User: How does this antibody Fv sit on its target, a putative YlxM/p13-like helix-turn-helix protein from Selenomonas?

Target: MNQKSKDARSQLKRATRREFERLVYEAMLTPMQEHIIRLHIVKDVSVPIIAMRMALSETTVRNNLAAIYDKVAKI

Starting design: VH: EVQLVESGGGLVQPGGSLRLSCAASGFSSDDPVSHWVRQAPGQGLEWVAYIDTDFGFTSYADSVKGRFTISADTSKNTAYLQMNSLRAEDTAVYYCARIPYTGDPKDPRSGLAYWGQGTLVTVSS VL: DIQMTQSPSSLSASVGDRVTITCRASQSTDSRLAWYQQKPGKAPKLLIYSDSNLQSGVPSRFSGSRSGTDFTLTISSLQPEDFATYYCQQQGSDPPSLTFGQGTKVEIK

Folding the sequences together gives this model.
């Protein structure tokens, strides 16, 4: 993960709820990506558990997290 | 004791509607994910839909998309399956089922550990 | 979409026989596979989760394994109560979904 994506991850983790929702709205995430990032950041759910809950592979979850951070970095 | 109890099945004409309920009891913590799985007479298992009540995410099998809607009332610990535009091929026993949520990232169990008894939906003229 | 091909569709075996049931996924994933037993008129019962882990309360004669996209359920010594239909089930990757195999009916001679 490049530095811009690492910065985006940190920004999401430190965000107030208002700032988090603005970032999610502006990042133009898919409904699946919105659910993944809310579980991961707001509910502090781990990648393996997200995969189990969402009927996805862990690889799919990690790939979507990377895409989410890339989208947020481009705001 | 963990229990899932489906209700709302019955006989309905093609094009009709029916709402199924799945009441859950005995769960020690909220597990926000509920699945519906169906089985036509003499046939195999077919996944239908799930809902994650954290943030309201849903997913549907292609065979029911646009016709079925899954929902939940967390205050009643109950999931619902609204079935519209029913067809003969929707005739099945409908089960609700849940995954075991441990919360342990080192033990992310897969598989539907909890099942109800099923409720029969018959779509026939 | 991941397709699951289960074989055989049915088999007959004697008490004490070793029985093997196979599922093949249409593509490789790191998704975890589950196995279920279903007796007539009953809901399915989870036997194996995450490819090879035995669910609590399931007899140790049941085991699961994985080799690439091939998954195997083994019953080491078939018992009369093992007359049932067996299903494998895997998770999709995109869109989110569950996929069941077609089932294997096990008949006891």
């Amino acid at each position: 993960m490049n530095q811009k994506s690492k910065d985006a991850r940190s920004q999401l983790k430190r965000a107030t709820r208002r700032e988090f929702e603005r970032l999610v709205y502006e990042a133009m995430l898919t409904p699946m990506q919105e659910h993944i990032i809310r579980l991961h950041i707001v509910k502090d759910v781990s990648v393996p558990i997200i995969a189990m809950r969402m009927a996805l592979s862990e690889t799919t979850v990690r790939n979507n997290l990377a895409a989410i951070y890339d989208k947020v970095a481009k705001i | 004791e963990v229990q899932l109890v489906e209700s709302g099945g019955g006989l309905v004409q093609p094009g009709g509607s029916l709402r199924l309920s799945c009441a859950a009891s005995g769960f020690s913590s909220d597990d926000p994910v509920s699945h519906w799985v169906r089985q036509a007479p003499g046939q195999g298992l077919e996944w239908v839909a799930y809902i994650d009540t954290d943030f309201g995410f849903t997913s549907y099998a292609d065979s029911v998309k646009g016709r079925f809607t899954i929902s939940a009332d967390t205050s009643k610990n109950t999931a619902y399956l609204q079935m519209n535009s029913l067809r003969a091929e929707d005739t099945a026993v409908y089960y609700c089922a849940r995954i075991p949520y441990t919360g342990d990232p080192k033990d992310p169990r897969s598989g539907l550990a909890y099942w109800g008894q099923g409720t029969l939906v018959t779509v026939s003229s | 979409d991941i397709q699951m091909t289960q074989s055989p569709s049915s088999l007959s075996a004697s008490v004490g026989d070793r029985v093997t049931i196979t599922c093949r996924a249409s593509q490789s994933t790191d998704s975890r596979l589950a196995w279920y037993q279903q007796k007539p008129g009953k809901a399915p019962k989870l036997l194996i989760y995450s490819d090879s882990n035995l669910q609590s309360g399931v007899p140790s004669r049941f085991s699961g394994s994985r080799s690439g996209t091939d998954f195997t359920l083994t019953i080491s010594s078939l018992q009369p109560e093992d007359f049932a239909t067996y299903y494998c089930q895997q998770q999709g990757s995109d869109p989110p979904s569950l996929t069941f195999g077609q089932g294997t009916k096990v008949e006891i001679k």

Advisor: All structures and binding effects here are computed, not measured. Antibody residues carry HC (heavy chain) or LC (light chain), target residues have no prefix, and numbering is sequential along each chain.

HC Phe55 and HC Phe57 cover the helical stretch from Pro31 to Lys43, while HC Asp52 and HC Asp54 form salt bridges with Arg53. The light chain mainly meets Met54 through Arg62.

User: What does LC Q91H do?

Advisor: It is expected to enhance affinity and becomes the incumbent, the design to beat. Glutamine rests against Ala55; histidine also reaches Met52 and Leu56 and hydrogen-bonds to the Leu56 backbone. Its compact polar ring seems suited to both jobs.

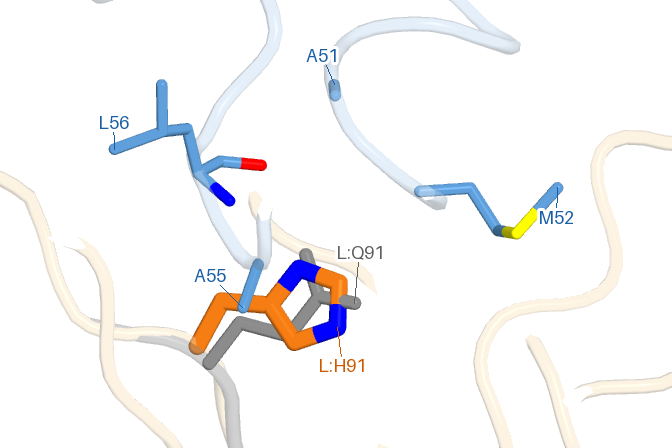
LC Q91H near Met52, Ala55 and Leu56, with the old side chain gray, the new orange and target residues blue. These views use one predicted model apiece and draw its polar contacts as dashes; the text counts only contacts that most of the models share.

User: And LC D94Y?

Advisor: This variant scores below the incumbent. Tyrosine lies against Met32, which aspartate only grazes, but HC Tyr50 and LC His91 lose their hydrogen bonds to the target backbone, probably outweighing that gain.

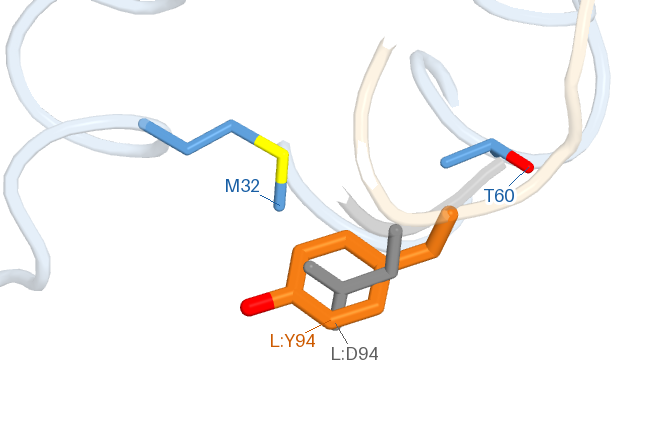
LC D94Y beside Met32 and Thr60.

User: What about HC Y101F with HC G103R?

Advisor: The modelled interface improves, and both mutations carry forward. Phenylalanine gives up tyrosine's contacts with Ile49, Met52 and Arg53. Where glycine merely brushes Ile49, the long arginine hydrogen-bonds to the backbone of Lys43 and Asp44. Those bonds may help, but the two effects are not separated.

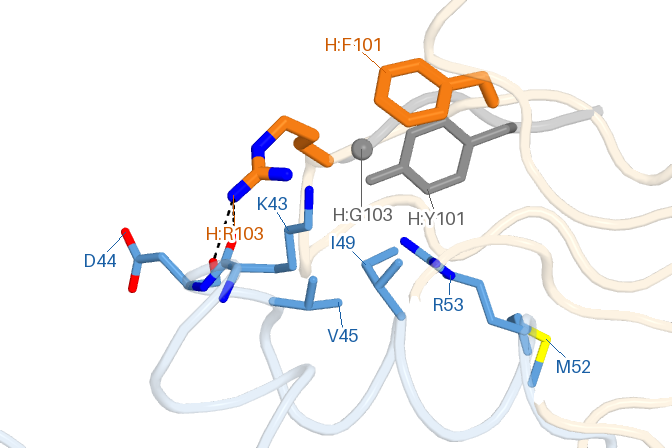
HC Y101F and HC G103R with Lys43, Asp44, Ile49, Met52 and Arg53.

User: How about HC F55S with LC P96T?

Advisor: The pair scores far below the incumbent. Serine hydrogen-bonds to His35 but abandons the ring's contacts with Arg38, Leu39, Val42 and Lys43. Threonine trades proline's Met32 and Leu56 contacts for packing and a backbone bond at Met54. Lost nonpolar coverage is a plausible cause, though either mutation could contribute.

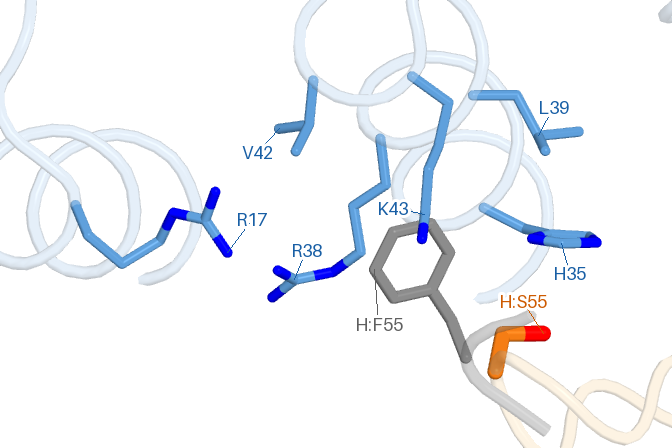
HC F55S with His35, Arg38, Leu39, Val42 and Lys43.

User: What happens with LC H91L?

Advisor: It is expected to reduce affinity. Leucine still touches Ala55 and Leu56, but misses Met52, and its side chain cannot hydrogen-bond to the Leu56 backbone. Hydrophobic bulk alone appears insufficient here.

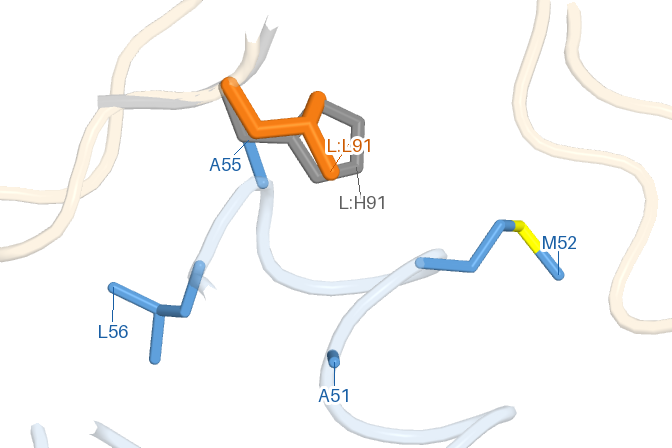
LC H91L beside Met52, Ala55 and Leu56.

User: And HC F55V?

Advisor: The modelled interface deteriorates sharply. Valine retains only His35 from the patch that phenylalanine covers. Although nonpolar, it is probably too short to span successive helical turns.

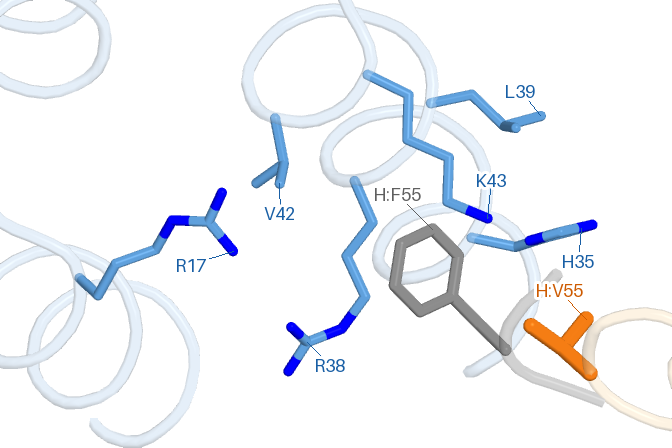
HC F55V with His35, Leu39 and Val42.

User: How does HC Y50W fare?

Advisor: It scores far below the incumbent. Tryptophan keeps touching Met54 and adds His35, but bonds to the backbone of Arg53 instead of Met54. The larger ring may fit poorly; the contacts alone don't explain so large a drop.

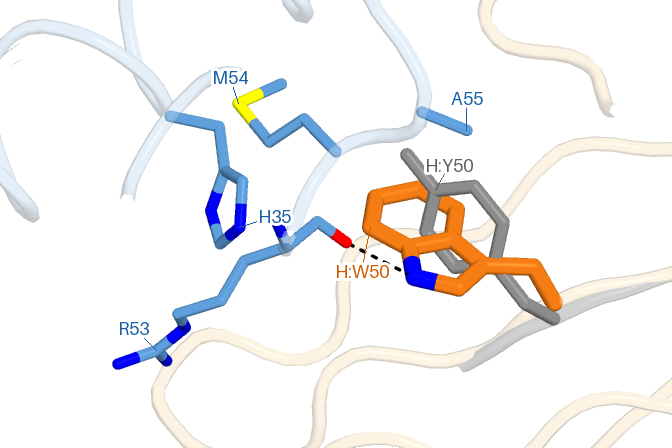
HC Y50W among His35, Arg53 and Met54.

User: What about LC S97Y?

Advisor: The modelled interface deteriorates. Serine's backbone hydrogen-bonds to that of Ala55, whereas tyrosine hardly reaches this residue. The added bulk may shift the loop out of position.

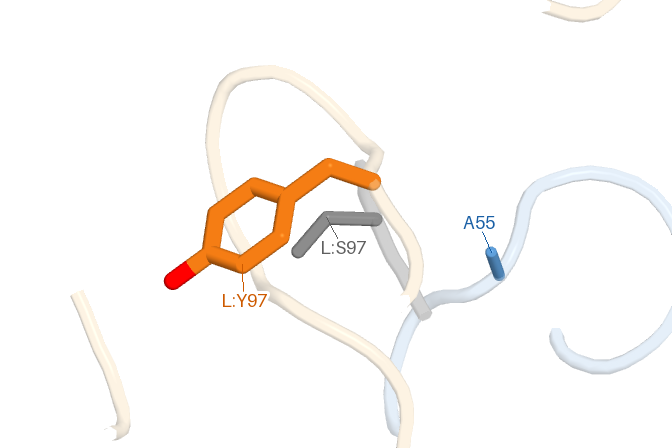
LC S97Y next to Ala55.

User: What if HC R103G and LC H91Q come together?

Advisor: This double reversion is expected to reduce affinity. It removes arginine's bonds to Lys43 and Asp44, along with histidine's Leu56 bond and Met52 contact. Gains elsewhere, including a salt bridge from LC Asp30 to Arg62, apparently fail to compensate.

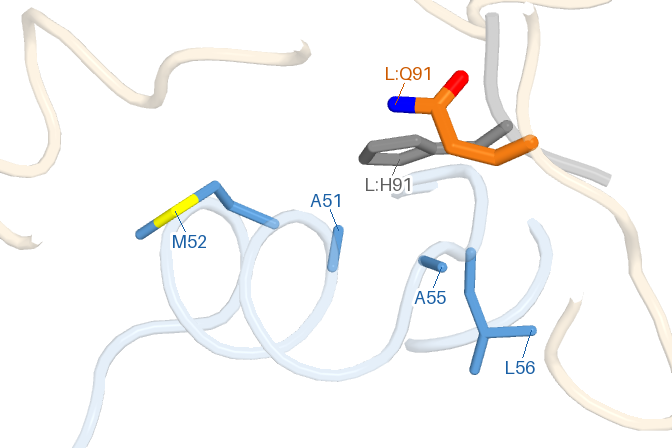
LC H91Q with Met52, Ala55 and Leu56.

User: And HC F55I?

Advisor: It is expected to reduce affinity greatly. Isoleucine reaches His35 and Leu39 but leaves Arg38, Val42 and Lys43. As with valine, a branched side chain seems unable to replace the broad aromatic face.

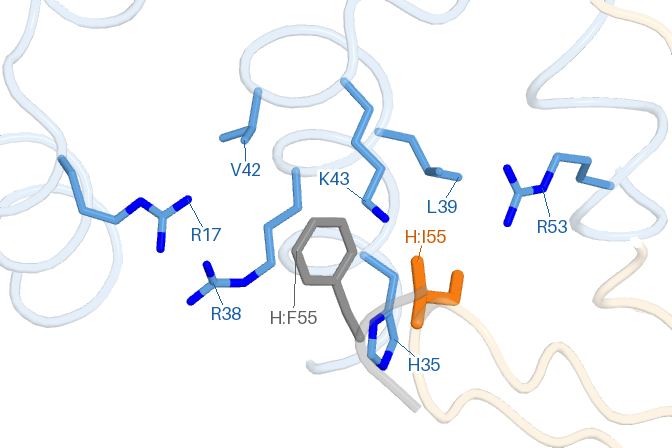
HC F55I with His35, Arg38, Leu39, Val42 and Lys43.

User: What is the effect of HC V33Q?

Advisor: The modelled interface deteriorates badly. Valine sits against Arg53, which glutamine scarcely contacts. HC Tyr50 also loses its hydrogen bond to the Met54 backbone, and HC Asp52 its bond to His35. The longer, polar side chain may crowd a site better suited to a small, nonpolar one.

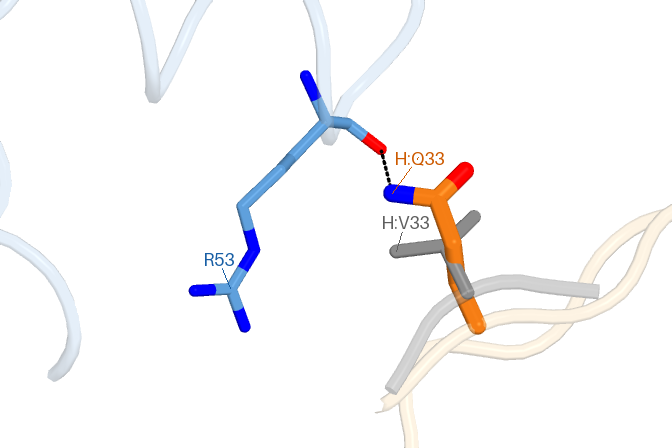
HC V33Q next to Arg53.

User: What does LC P96V do?

Advisor: The variant scores below the incumbent. Valine keeps Leu56 but exchanges Met32 for Met54. HC Tyr50 switches its backbone partner from Met54 to Arg53, and HC Arg103 loses its bonds, suggesting that proline's rigidity helps position the wider interface.

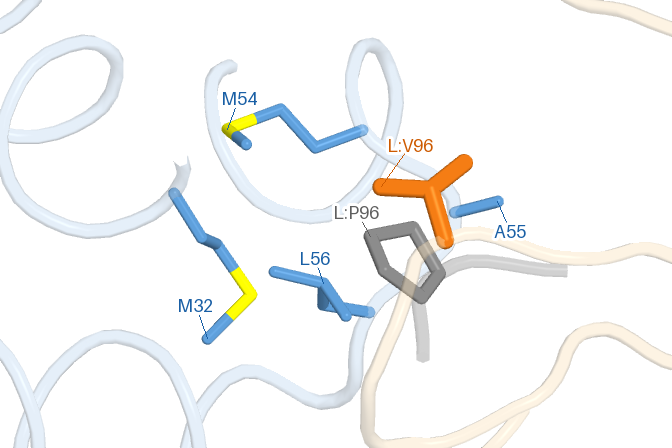
LC P96V among Met32, Met54 and Leu56.

User: How about LC S93D?

Advisor: The modelled interface improves, making this the incumbent. Serine only skims Leu56 and Thr60. Aspartate nestles against Leu56 and Ser57 and hydrogen-bonds to Ser57, Thr60 and the Ser57 backbone, while its own backbone pairs with that of Ala55. A short carboxylate probably suits these clustered hydrogen-bond donors. LC Ser31 also gains bonds to the target backbone, although LC Ser97 loses its own.

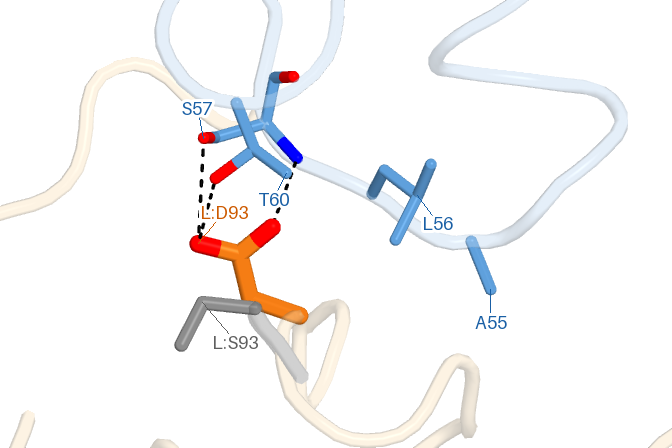
LC S93D with Ala55, Leu56, Ser57 and Thr60.

User: What about LC H91W with LC D93W?

Advisor: Together they score below the incumbent. LC Trp91 keeps Ala55 and bonds to the backbone of Met52 rather than Leu56. LC Trp93 replaces aspartate's hydrogen bonds with glancing contacts. Either ring may be too large for this turn.

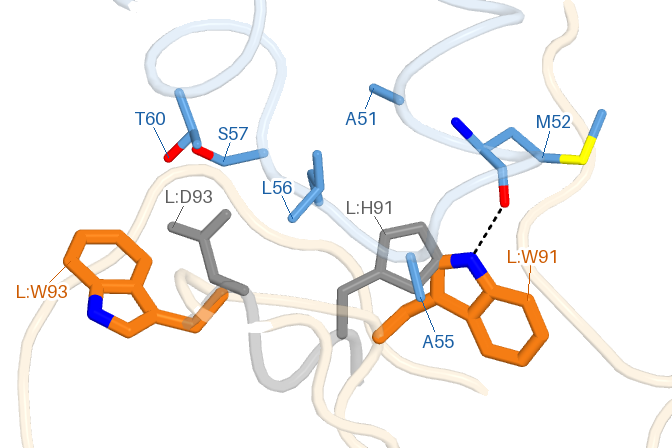
LC H91W and LC D93W with Met52, Ala55, Leu56 and Ser57.

User: And HC Y50F with HC F57N?

Advisor: This pair is expected to reduce affinity. Lacking the hydroxyl, HC Phe50 touches Met54 but cannot bond to its backbone. HC Asn57 keeps His35 while losing Pro31, Met32 and Met54, a nonpolar patch that presumably prefers a ring. Either loss could matter.

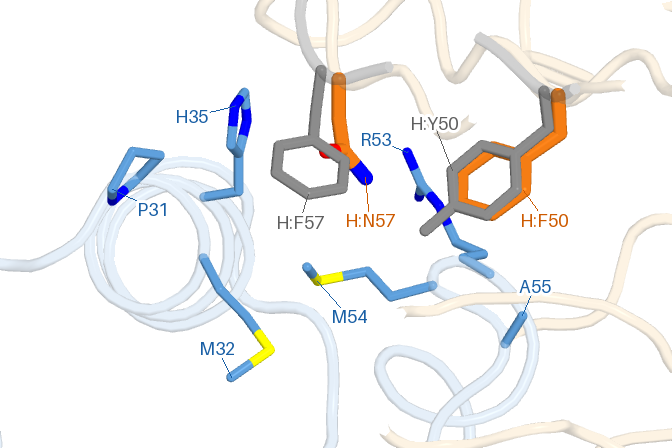
HC Y50F and HC F57N with Pro31, Met32, His35 and Met54.

User: How does HC T102F fare?

Advisor: It scores about level with the incumbent, which stays. Threonine grazes Ile49 and Met52, and phenylalanine only Ile49, so the ring finds little to cover. HC Arg103 loses its bonds without evident cost, which casts doubt on their importance.

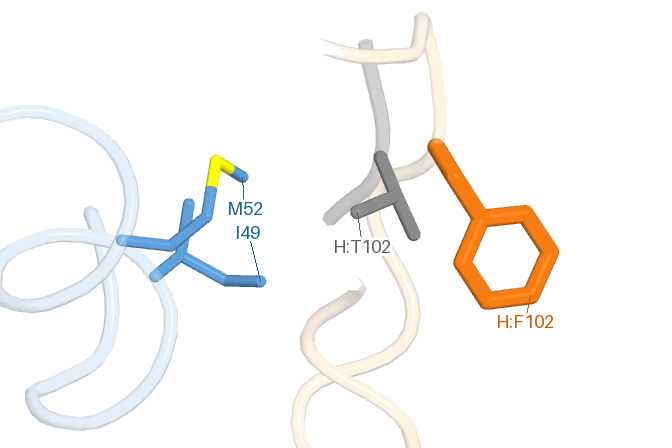
HC T102F near Ile49 and Met52.

User: What happens with HC D54S?

Advisor: Predicted affinity is essentially unchanged, and the mutation is not kept. Salt bridges with Lys43 and Arg53 give way to a hydrogen bond with Arg53, so a neutral polar contact may suffice.

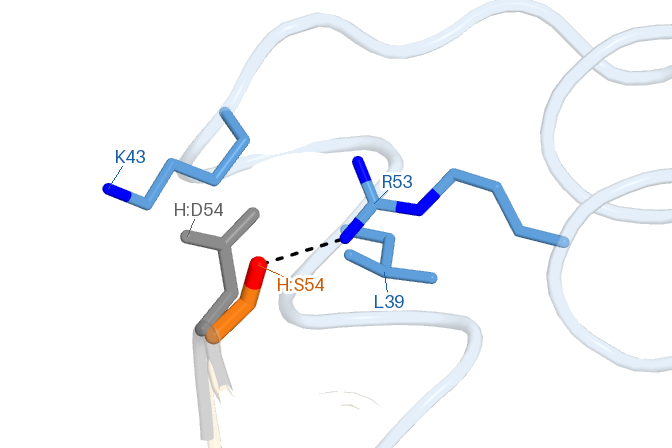
HC D54S beside Lys43 and Arg53.

User: And HC P105T with LC D93Y?

Advisor: The modelled interface deteriorates severely. Threonine contacts Ser46 in place of proline's partner Pro48, and tyrosine only brushes Leu56, Ser57 and Thr60. HC Arg103 and LC Ser31 also lose hydrogen bonding. Dismantling aspartate's network probably hurts, but the heavy-chain mutation may share the blame.

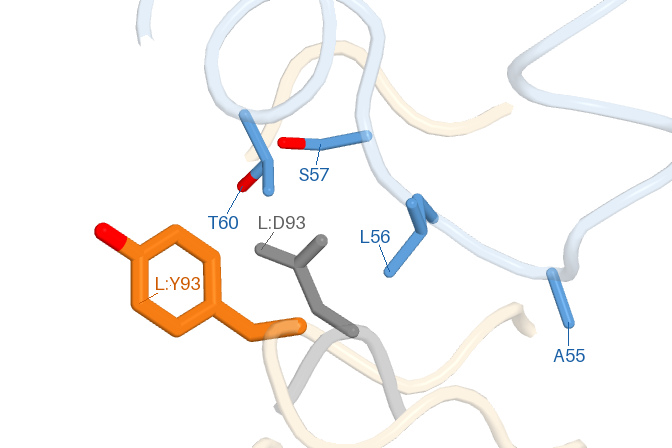
LC D93Y with Leu56, Ser57 and Thr60.

User: Which design comes out best?

Advisor: The one carrying HC Y101F, HC G103R, LC Q91H and LC S93D. It scores far above the start, and its interface is predicted with confidence.

Final design: VH: EVQLVESGGGLVQPGGSLRLSCAASGFSSDDPVSHWVRQAPGQGLEWVAYIDTDFGFTSYADSVKGRFTISADTSKNTAYLQMNSLRAEDTAVYYCARIPFTRDPKDPRSGLAYWGQGTLVTVSS VL: DIQMTQSPSSLSASVGDRVTITCRASQSTDSRLAWYQQKPGKAPKLLIYSDSNLQSGVPSRFSGSRSGTDFTLTISSLQPEDFATYYCQQHGDDPPSLTFGQGTKVEIK

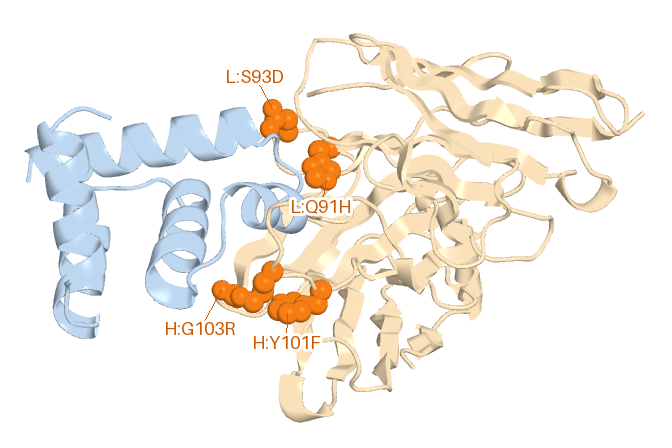
The whole final complex, with the target pale blue, the binder pale orange and the mutated side chains as orange spheres.

User: What does this target want from a binder?

Advisor: The predictions favor aromatic coverage of the Pro31 to Lys43 helix, most clearly by HC Phe55 and probably by HC Phe57. Around Arg53 and Met54, they favor small, nonpolar HC Val33 and hydroxyl-bearing HC Tyr50. From Ala55 to Thr60, they favor compact hydrogen-bonding side chains, LC His91 and LC Asp93, with rigid LC Pro96 nearby.

They argue against shrinking HC Phe55, enlarging HC Val33 or HC Tyr50, and placing bulky aromatics at LC positions 93, 94 or 97.